What a Flat, Greasy and Charged Face Asks of a Small Binder

The target is a bacterial ASCH domain-containing protein, and the binder is a minibinder of 65 residues. The chemical problem is a mixed surface. Greasy side chains and large aromatic rings lie among acids and bases, and an exposed strand edge offers backbone groups that want hydrogen-bonding partners. A binder has to cover the grease, answer the charges and satisfy the backbone, all at once. Everything said here about structure and ranking is computed from predicted models of the interface, not measured at the bench.

Target sequence: MEIKKSIQLTTDPLEELLKNGESLDFRLDQEAWQELKAGDYIEFWEDFTGWQKEPTEDAKKVIVEIKHIYKAPTFKELFEVIEKEFARLGDKDNLLKNLRSWWSEDKEVDEGVLAFHVVLAE
Starting binder sequence: QPVFFFFFFQDPFRDKAEEMKEEIEKKYEGNPEKEEEALEELKKELQKMRRAWYKMMRAFFFSAR

The two are predicted to dock like this:
């Protein structure tokens, strides 16, 4: 089993992934993610600060397999795709409004968006 | 019918955290003791922001049920 990429997660999403055994990880569709494909293994490591470039010695680490990669031009469209495959999301309009209070719409439109459907590997 | 818990602010959270870190490093250039203190406070502030975001995401996820 060969790890294709090692990626940071903050503590709360990492713990939720460990609890549930799978997750959807949403990102901008940036160059760093474009080499990844379904079937690839990735390592998530715990980032305590949000700006770490590498894990500390006490960081939790997990290996996941990418089951599918969903892509769309915008998060609105991505959520519509996700709902066809999974349970309904909550109030998508309010979720989008909260997302955009943190995140400029310009980045979303310029880069596109994706979601990794991942499951714990062993 | 919950399936997943969603965490999709990794990129914007990281961008925000790095911006705030760089501002502190610039502000306290040449004073490593004050810089370290300010970075520790930033870490605490970012943890609060993450927890607030996490709670909001859980509320949206569970309100769909």
């Amino acid at each position: 089993m060969e790890i294709k990429k090692s990626i940071q997660l903050t503590t709360d999403p990492l713990e939720e992934l460990l609890k549930n055994g799978e997750s959807l990880d949403f990102r901008l569709d940036q160059e760093a993610w474009q080499e990844l494909k379904a079937g690839d293994y990735i390592e998530f490591w715990e980032d305590f600060t949000g700006w770490q470039k590498e894990p500390t010695e006490d960081a939790k680490k997990v290996i996941v397999e990418i089951k599918h990669i969903y892509k769309a031009p915008t998060f609105k469209e991505l959520f519509e795709v996700i709902e066809k495959e999974f349970a309904r999301l909550g109030d998508k309009d309010n979720l989008l409004k909260n997302l955009r209070s943190w995140w400029s719409e310009d980045k979303e439109v310029d880069e596109g968006v994706l979601a990794f459907h991942v499951v714990l590997a062993e | 019918q919950p399936v997943f818990f969603f965490f999709f602010f990794q990129d914007p959270f990281r961008d925000k955290a790095e911006e705030m870190k760089e501002e502190i490093e610039k502000k306290y250039e040449g004073n490593p003791e004050k810089e370290e203190e300010a970075l520790e406070e930033l870490k605490k502030e970012l943890q609060k922001m993450r927890r607030a975001w996490y709670k909001m995401m859980r509320a949206f996820f569970f309100s769909a049920r």

On the target, Trp51, Trp102 and Trp103 supply broad rings, Phe26, Leu95 and Leu99 supply grease, and Asp12, Glu16, Arg27 and Asp47 supply charge. The starting binder meets them with a phenylalanine-rich N-terminal stretch and two helices. It is the first working design, and each mutant is compared with the working design of its moment.

What if the binder gives up a charge in helix 2? The mutations are p.Arg50Val, where arginine rests against target Thr10, and p.Ser63Ala, in a loop with no steady contact. The mutant ranks level with the working design, which stays. Its pose is too uncertain to read new contacts, but the touch on Thr10 may simply matter little.

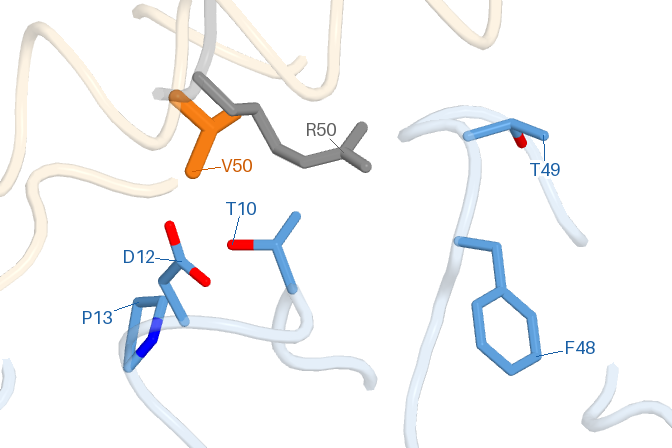
Close-up of p.Arg50Val near target Thr10, Asp12 and Thr49, with the old side chain gray, the new one orange and the target blue. Throughout, dashed lines are the polar contacts of just the one model drawn; only those that persist from model to model count as bonds in the text.

Can the N-terminal loop take a polar residue while helix 1 takes a ring? In p.Phe5Asn the old phenylalanine packs against target Glu16; in p.Lys21Tyr the old lysine lies along Trp51. This pair ranks lower, and the working design is kept. No reliable contacts can be read for either new residue, so the cause stays open.

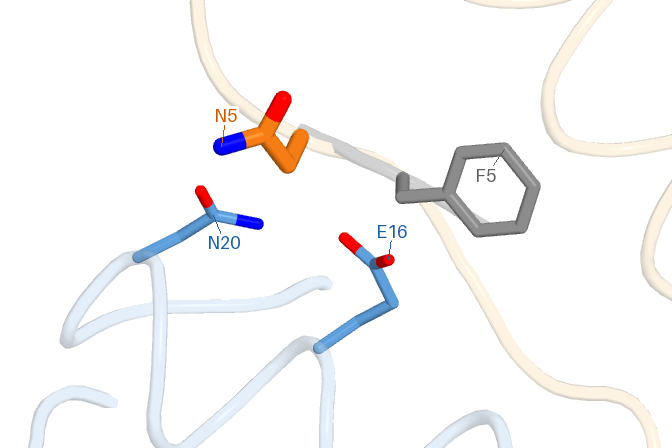
Close-up of p.Phe5Asn, with target Glu16 and Asn20.

How much does the start of helix 1 depend on its phenylalanine? p.Phe13Arg replaces a ring that touches target Gly50 and Trp102, and p.Arg50His changes the residue beside Thr10. The mutant scores neither above nor below the working design, which is unchanged. The new contacts are unclear; perhaps neither original side chain contributes much.

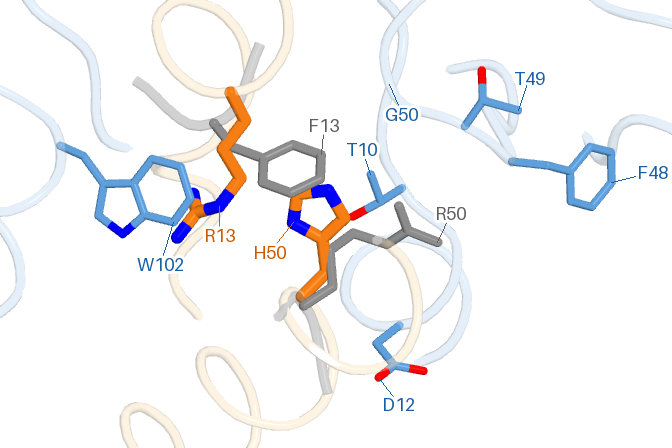
Close-up of p.Arg50His and p.Phe13Arg, with target Thr10, Gly50 and Trp102 among the residues drawn.

Would a ring serve better than a flexible chain against target Leu95? p.Met57Phe makes that swap in helix 2, alongside p.Gln1Arg at the loose N-terminus, where glutamine has no steady contact. The result is a tie, and nothing is carried forward. The modelled placement is unsure, though both residues at 57 are greasy, which may be why little changes.

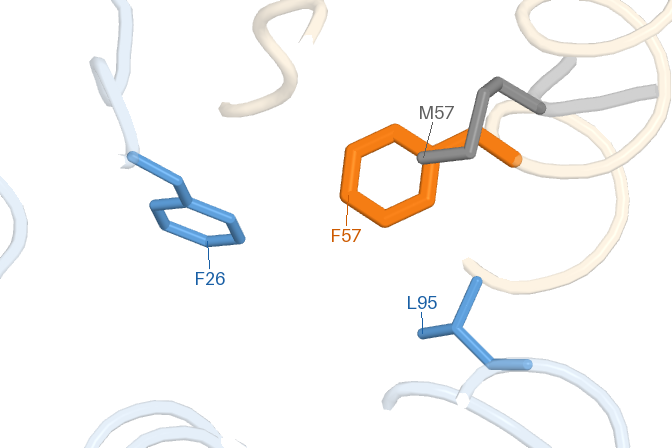
Close-up of p.Met57Phe, with target Phe26 and Leu95.

What if four greasy residues are trimmed or made polar together? p.Phe4Leu alters a loop residue packed among target Glu22, Ser23, Leu24, Phe86 and His117. p.Phe9Asp removes a strand contact with Leu99, p.Phe13Asn one with Gly50 and Trp102, and p.Leu42Asn a helix 2 contact with Trp51. The mutant ranks about even, so the working design stands. The pose shifts: Leu4 meets Glu16, Glu22 and Ser23 and pairs backbone to backbone with Leu24, Asp9 forms a salt bridge with Arg27, Asn13 keeps only Trp102, and Asn42 has no steady contact. Gln47 gains a hydrogen bond to the backbone of Phe48, while Gln10 loses Thr10 and Asp11 loses Arg27. The new salt bridge may offset some of the lost grease.

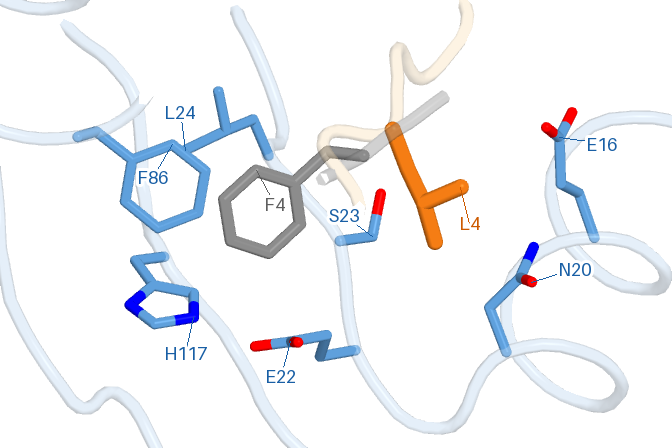
Close-up of p.Phe4Leu, with target Glu22, Ser23, Leu24, Phe86 and His117 among the residues drawn.

Do acids belong beside target Trp51? p.Ala17Glu changes a helix 1 residue that only grazes Gly50 and Trp51, and p.Leu42Asp changes a leucine packed on Trp51. The mutant scores below the working design, which remains. Its contacts can't be trusted in detail, but placing charge against a largely greasy ring is a likely cost.

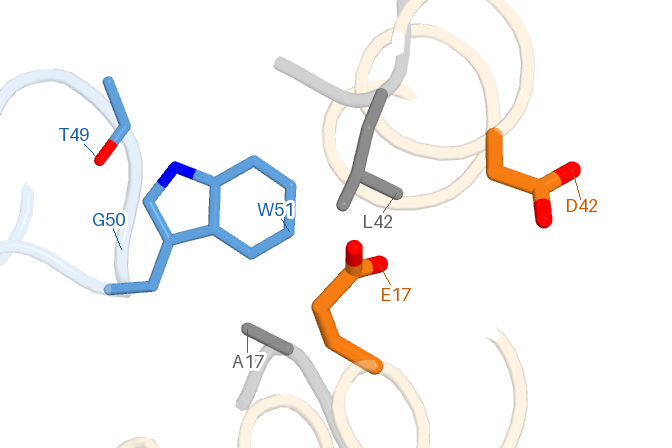
Close-up of p.Ala17Glu and p.Leu42Asp, with target Thr49, Gly50 and Trp51.

Can both helices lose an aromatic residue? p.Phe13Asn removes the ring near target Gly50 and Trp102, and p.Tyr54Ser removes one that leans on Asp12 from helix 2. Together they rank lower, and neither is kept. The model doesn't settle on a clear pose; serine is probably too small to cover what tyrosine covered.

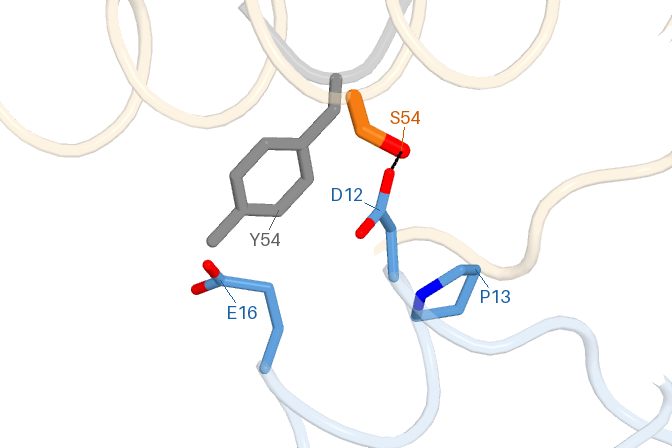
Close-up of p.Tyr54Ser, with target Asp12, Pro13 and Glu16.

What does extra positive charge do across the strand and helix 1? p.Phe8Arg replaces a ring set among target Phe26, Phe79, Leu95 and Leu99. p.Gln10Met replaces a side chain that hydrogen-bonds to Thr10 and its backbone. p.Arg14Lys changes the partner of Asp47, and p.Ala17Lys the residue skimming Gly50 and Trp51. This mutant ranks lower, leaving the working design in place. New contacts are uncertain, and the four effects can't be separated, but arginine at 8 would bring charge into a greasy pocket.

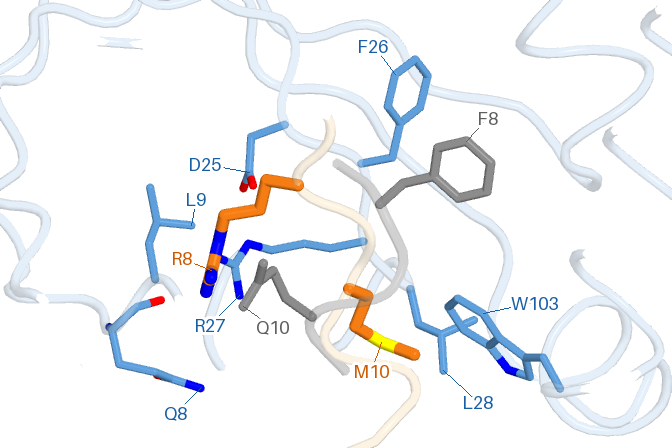
Close-up of p.Phe8Arg and p.Gln10Met, the variant laid onto the earlier design's pose, with target Leu9, Phe26 and Arg27 among the residues drawn.

Is a salt bridge worth more than its near look-alike? p.Asp11Gln drops the charge that pairs with target Arg27. With it come p.Leu42Ile at Trp51, p.Phe60Leu at Asn94, Leu95 and Asn98, and p.Ser63Arg, where serine has no steady contact. The outcome is no real change, and the working design carries on. The new contacts are blurred; the swaps at 42 and 60 at least keep those positions greasy, which may help hold the rank.

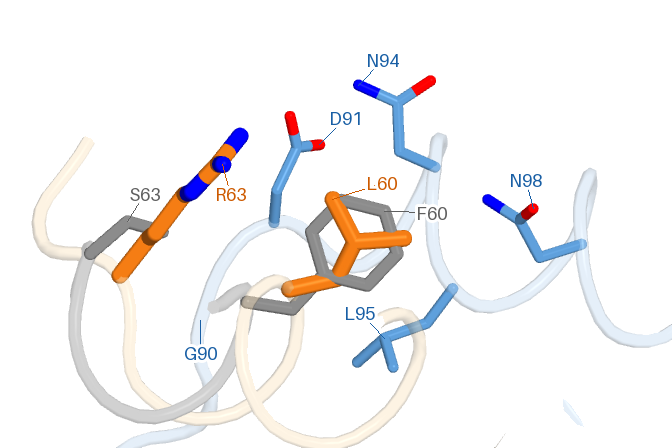
Close-up of p.Phe60Leu and p.Ser63Arg, with target Asp91, Asn94, Leu95 and Asn98 among the residues drawn.

What if a charge is reversed while the greasy contacts are altered? p.Glu18Lys flips the helix 1 partner of target Lys53. p.Phe6Tyr adds a hydroxyl near Leu24, Phe26 and Leu89, p.Leu42Asn faces Trp51, and p.Phe60Met sits by Leu95. The mutant scores below the working design, so all four are dropped. No dependable pose emerges, but lysine facing lysine should repel, which may be part of the loss.

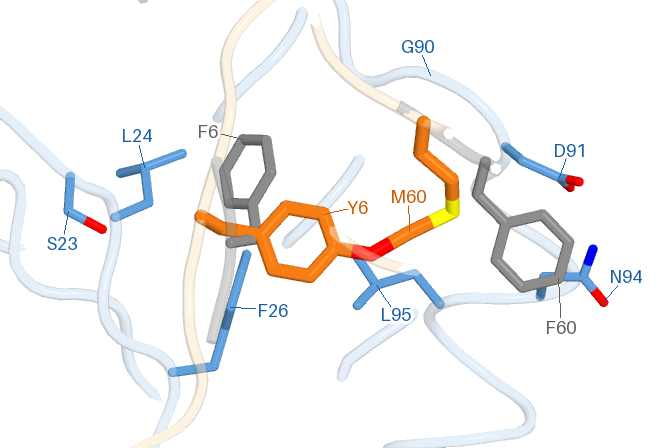
Close-up of p.Phe60Met and p.Phe6Tyr, with target Leu24, Phe26, Asn94 and Leu95 among the residues drawn.

Does tyrosine at 6 fare differently in other company? p.Phe6Tyr returns with p.Phe8Val, which shrinks the ring among target Phe26, Phe79, Leu95 and Leu99. p.Asp11Ser removes the salt bridge with Arg27, and p.Leu39Tyr enlarges a helix 2 residue that just reaches Trp51. Again the rank is lower, and the working design holds. The new contacts are unresolved. Tyrosine at 6 may bring an unwelcome polar group to a greasy spot, though its partners could be to blame.

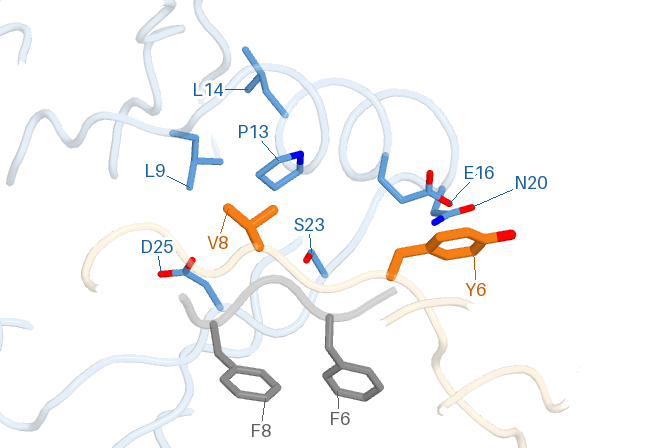
Close-up of p.Phe8Val and p.Phe6Tyr, the variant laid onto the earlier design's pose, with target Leu9, Pro13, Ser23 and Asp25 among the residues drawn.

Can valine stand in for two polar side chains? p.Gln10Val removes the hydrogen bonds to target Thr10, and p.Lys21Val replaces the lysine lying on Trp51. The pair scores below the working design and is set aside. The placement is again unclear, but valine's side chain can't form glutamine's hydrogen bonds, a plausible reason for the drop.

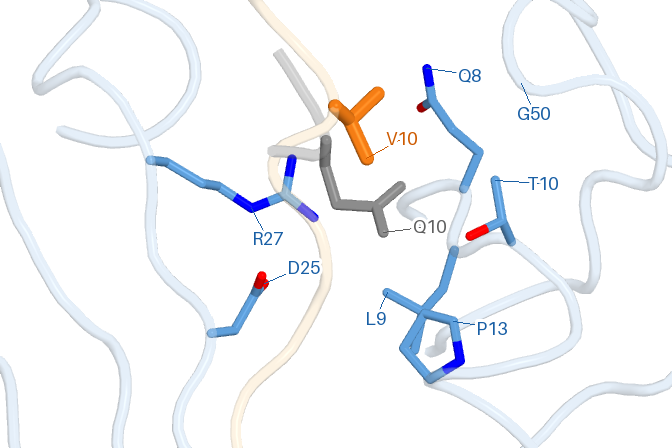
Close-up of p.Gln10Val, with target Leu9, Thr10, Pro13 and Arg27 among the residues drawn.

What if position 6 has no side chain at all? p.Phe6Gly removes the ring resting on target Leu24, Phe26 and Leu89, and p.Phe62Tyr adds a hydroxyl late in helix 2, where phenylalanine has no steady contact. This mutant ranks far higher and becomes the new working design, with both mutations carried forward. Gly6 now pairs through its backbone with Glu22 and Leu24, Gln10 does the same with Phe26, and Phe9 reaches Phe79. Tyr62 just grazes Glu16. Gln10 loses its bond to Thr10, and Asp11 its contact with Arg27. Glycine's small size may let the strands pair closely, though the two mutations aren't separated.

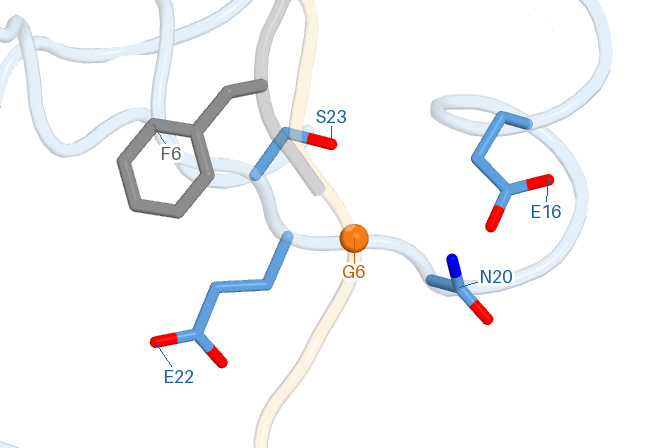
Close-up of p.Phe6Gly, the old binder laid onto the new pose, with target Glu16, Asn20, Glu22 and Ser23.

In this new pose, can leucine and tyrosine replace a ring and a charge? In p.Phe5Leu, the old ring now fills the patch of target Glu22, Ser23, Leu24, Phe86 and His117. In p.Arg14Tyr, arginine has a salt bridge with Asp47 and hydrogen bonds to the backbone of Gly50 and Gln52. The mutant ranks far lower and is rejected. Leu5 loses His117, while Tyr14 keeps only a hydrogen bond to Asp47 and packing on Gln8 and Gly50. Gln10 also loses its backbone pairing with Phe26. Losing arginine's charge is a likely part of the cost.

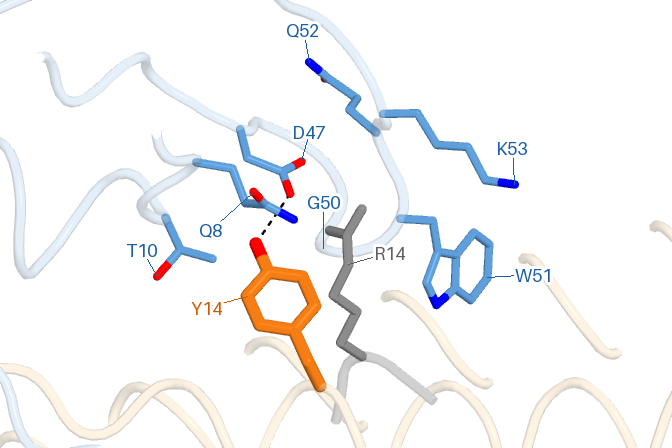
Close-up of p.Arg14Tyr, with target Gln8, Asp47, Gly50, Trp51 and Gln52 among the residues drawn.

Does leucine at 5 do better with a different partner? p.Phe5Leu is tried again, now with p.Leu39Arg, where the old leucine packs on target Trp51. The result is far below the working design, which stays. Leu5 keeps Glu22, Leu24 and Phe86 but loses Ser23 and His117, and Arg39 scarcely meets Trp51. Lysine 43 gains that ring, while Phe61 leaves Leu95. The smaller leucine may fill the patch less well, but arginine at 39 shares the suspicion.

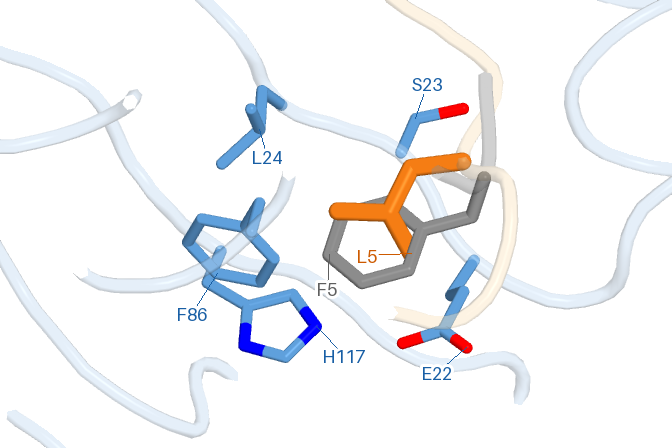
Close-up of p.Phe5Leu, with target Glu22, Ser23, Leu24, Phe86 and His117.

How much side chain does the strand need at position 8? p.Phe8Ala trims a ring that now touches target Leu9, Pro13, Ser23, Asp25 and Phe44, and p.Leu46Met loosens a helix 2 contact with Trp51. The mutant ranks higher, and both mutations join the working design. Ala8 retains Pro13, Asp25 and the backbone pairing with Leu24 and Phe26, while Met46 merely brushes Thr49. Phe5 moves onto Ala87, away from Ser23 and His117, and Arg58 now sits near the like-charged Lys19. The preserved backbone pairing may matter more here than the ring.

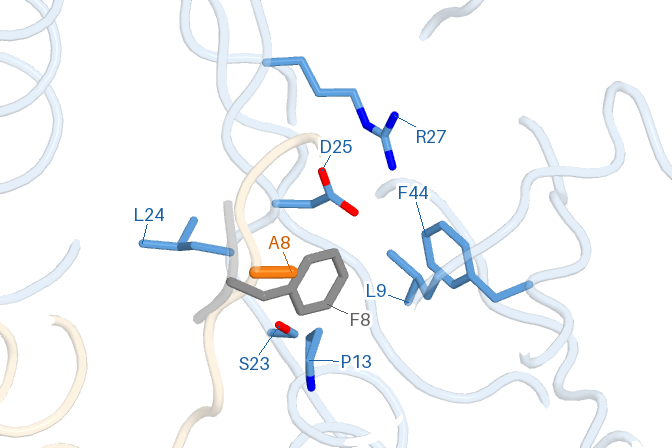
Close-up of p.Phe8Ala, with target Leu9, Pro13, Leu24, Asp25 and Phe44 among the residues drawn.

Could four changes retune the edges together? p.Phe5Lys replaces the ring on target Glu22, Leu24, Phe86 and Ala87. p.Lys21Ala shortens a side chain on Trp51, and p.Tyr54Trp enlarges one that packs on Asp12 and Pro13 and hydrogen-bonds to Glu16. p.Phe60Leu changes a residue packed on Asp91, Asn94 and Leu95. The mutant scores above the working design and replaces it, with all four carried forward. Lys5 lightly touches Asn20 and Glu22, Ala21 stays on Trp51, Trp54 packs on Asp12, Pro13 and Glu16, and Leu60 keeps its contacts. Val3 gains Leu89 and Gly90, while Gly6 loses its pairing with Glu22. Tryptophan's broader ring may help at 54, but no single change earns the credit.

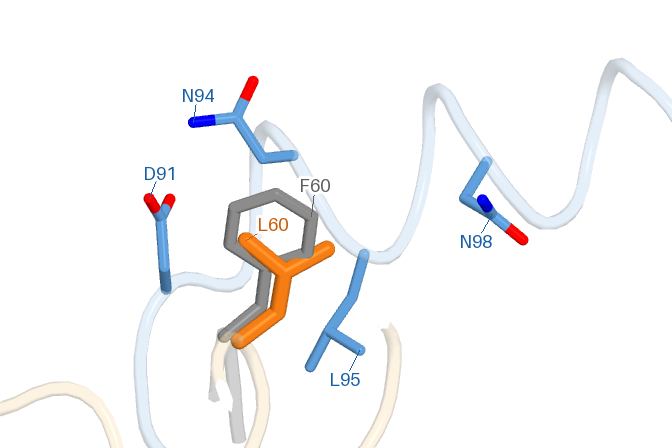
Close-up of p.Phe60Leu, with target Asp91, Asn94, Leu95 and Asn98.

Will more bulk add more contact? p.Ala8Ile enlarges the strand residue by target Asp25, and p.Pro12Trp the loop residue on Trp102 and Trp103. p.Lys43Tyr changes a side chain on Phe48, Thr49 and Trp51, and p.Gln47Trp one that hydrogen-bonds to the backbone of Phe48. This mutant ranks far lower, and none of it is kept. Ile8 does gain Leu9, Ser23 and Phe44, but Trp12 loses Trp103, Tyr43 keeps only Trp51, and Trp47 trades its hydrogen bond for packing on Thr10 and Thr49. So much added bulk may not fit at once, though the contacts alone don't explain so large a drop.

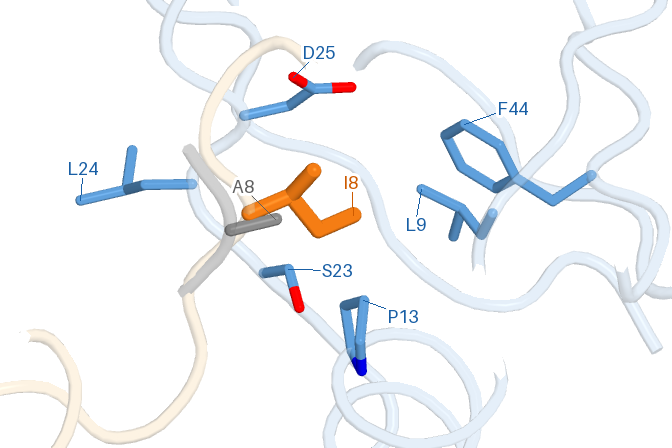
Close-up of p.Ala8Ile, with target Leu9, Pro13, Ser23, Asp25 and Phe44 among the residues drawn.

The best design overall is therefore the one carrying Lys5, Gly6, Ala8, Ala21, Met46, Trp54, Leu60 and Tyr62. It ranks far above the starting binder, and its predicted interface is confident.

Final binder sequence: QPVFKGFAFQDPFRDKAEEMAEEIEKKYEGNPEKEEEALEELKKEMQKMRRAWWKMMRALFYSAR

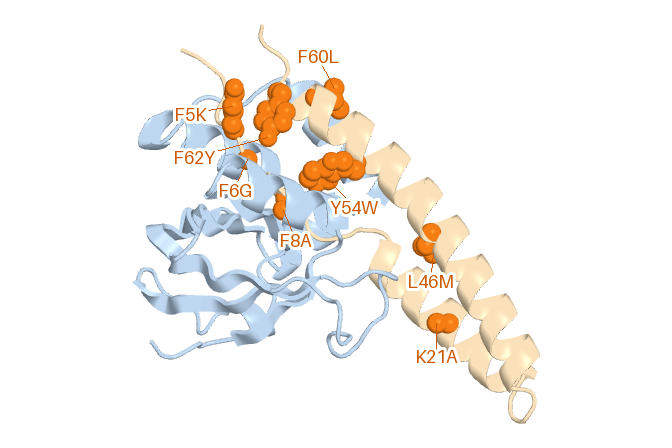
The whole final complex, with the target pale blue, the binder pale orange and the side chains that differ from the start shown as orange spheres.

What does this target want from a binder? The predictions favor a strand that pairs with the target's edge at Leu24 and Phe26, with small residues at 6 and 8: glycine and alanine sit in the best design, while every larger replacement tried there ranks lower, always in company. Around that strand, Phe4 covers the patch near Leu24 and Phe86, and Phe9 reaches Phe26, Phe79, Leu95 and Leu99. Position 5 is less clear: leucine does badly twice, yet lysine belongs to a mutant that ranks higher.

Polar residues are best kept where they have partners. Gln10 bonds to the backbone of Leu28, Arg14 answers Asp47, and Arg58 answers Glu16; replacements at 10 and 14 rank lower, though never alone. Trp51 favors greasy cover from Leu39 and Leu42 and a small Ala21, and acids near it look unwise. Tryptophan at 54 suits Asp12, Pro13 and Glu16, while leucine at 60 keeps good contact with Leu95. Position 50 seems tolerant. The things to avoid are charge set against grease, like charges face to face, and bulk added in several places at once. Since every mutant combines changes, these are leanings to test one at a time, and whether any of these designs truly binds remains unknown.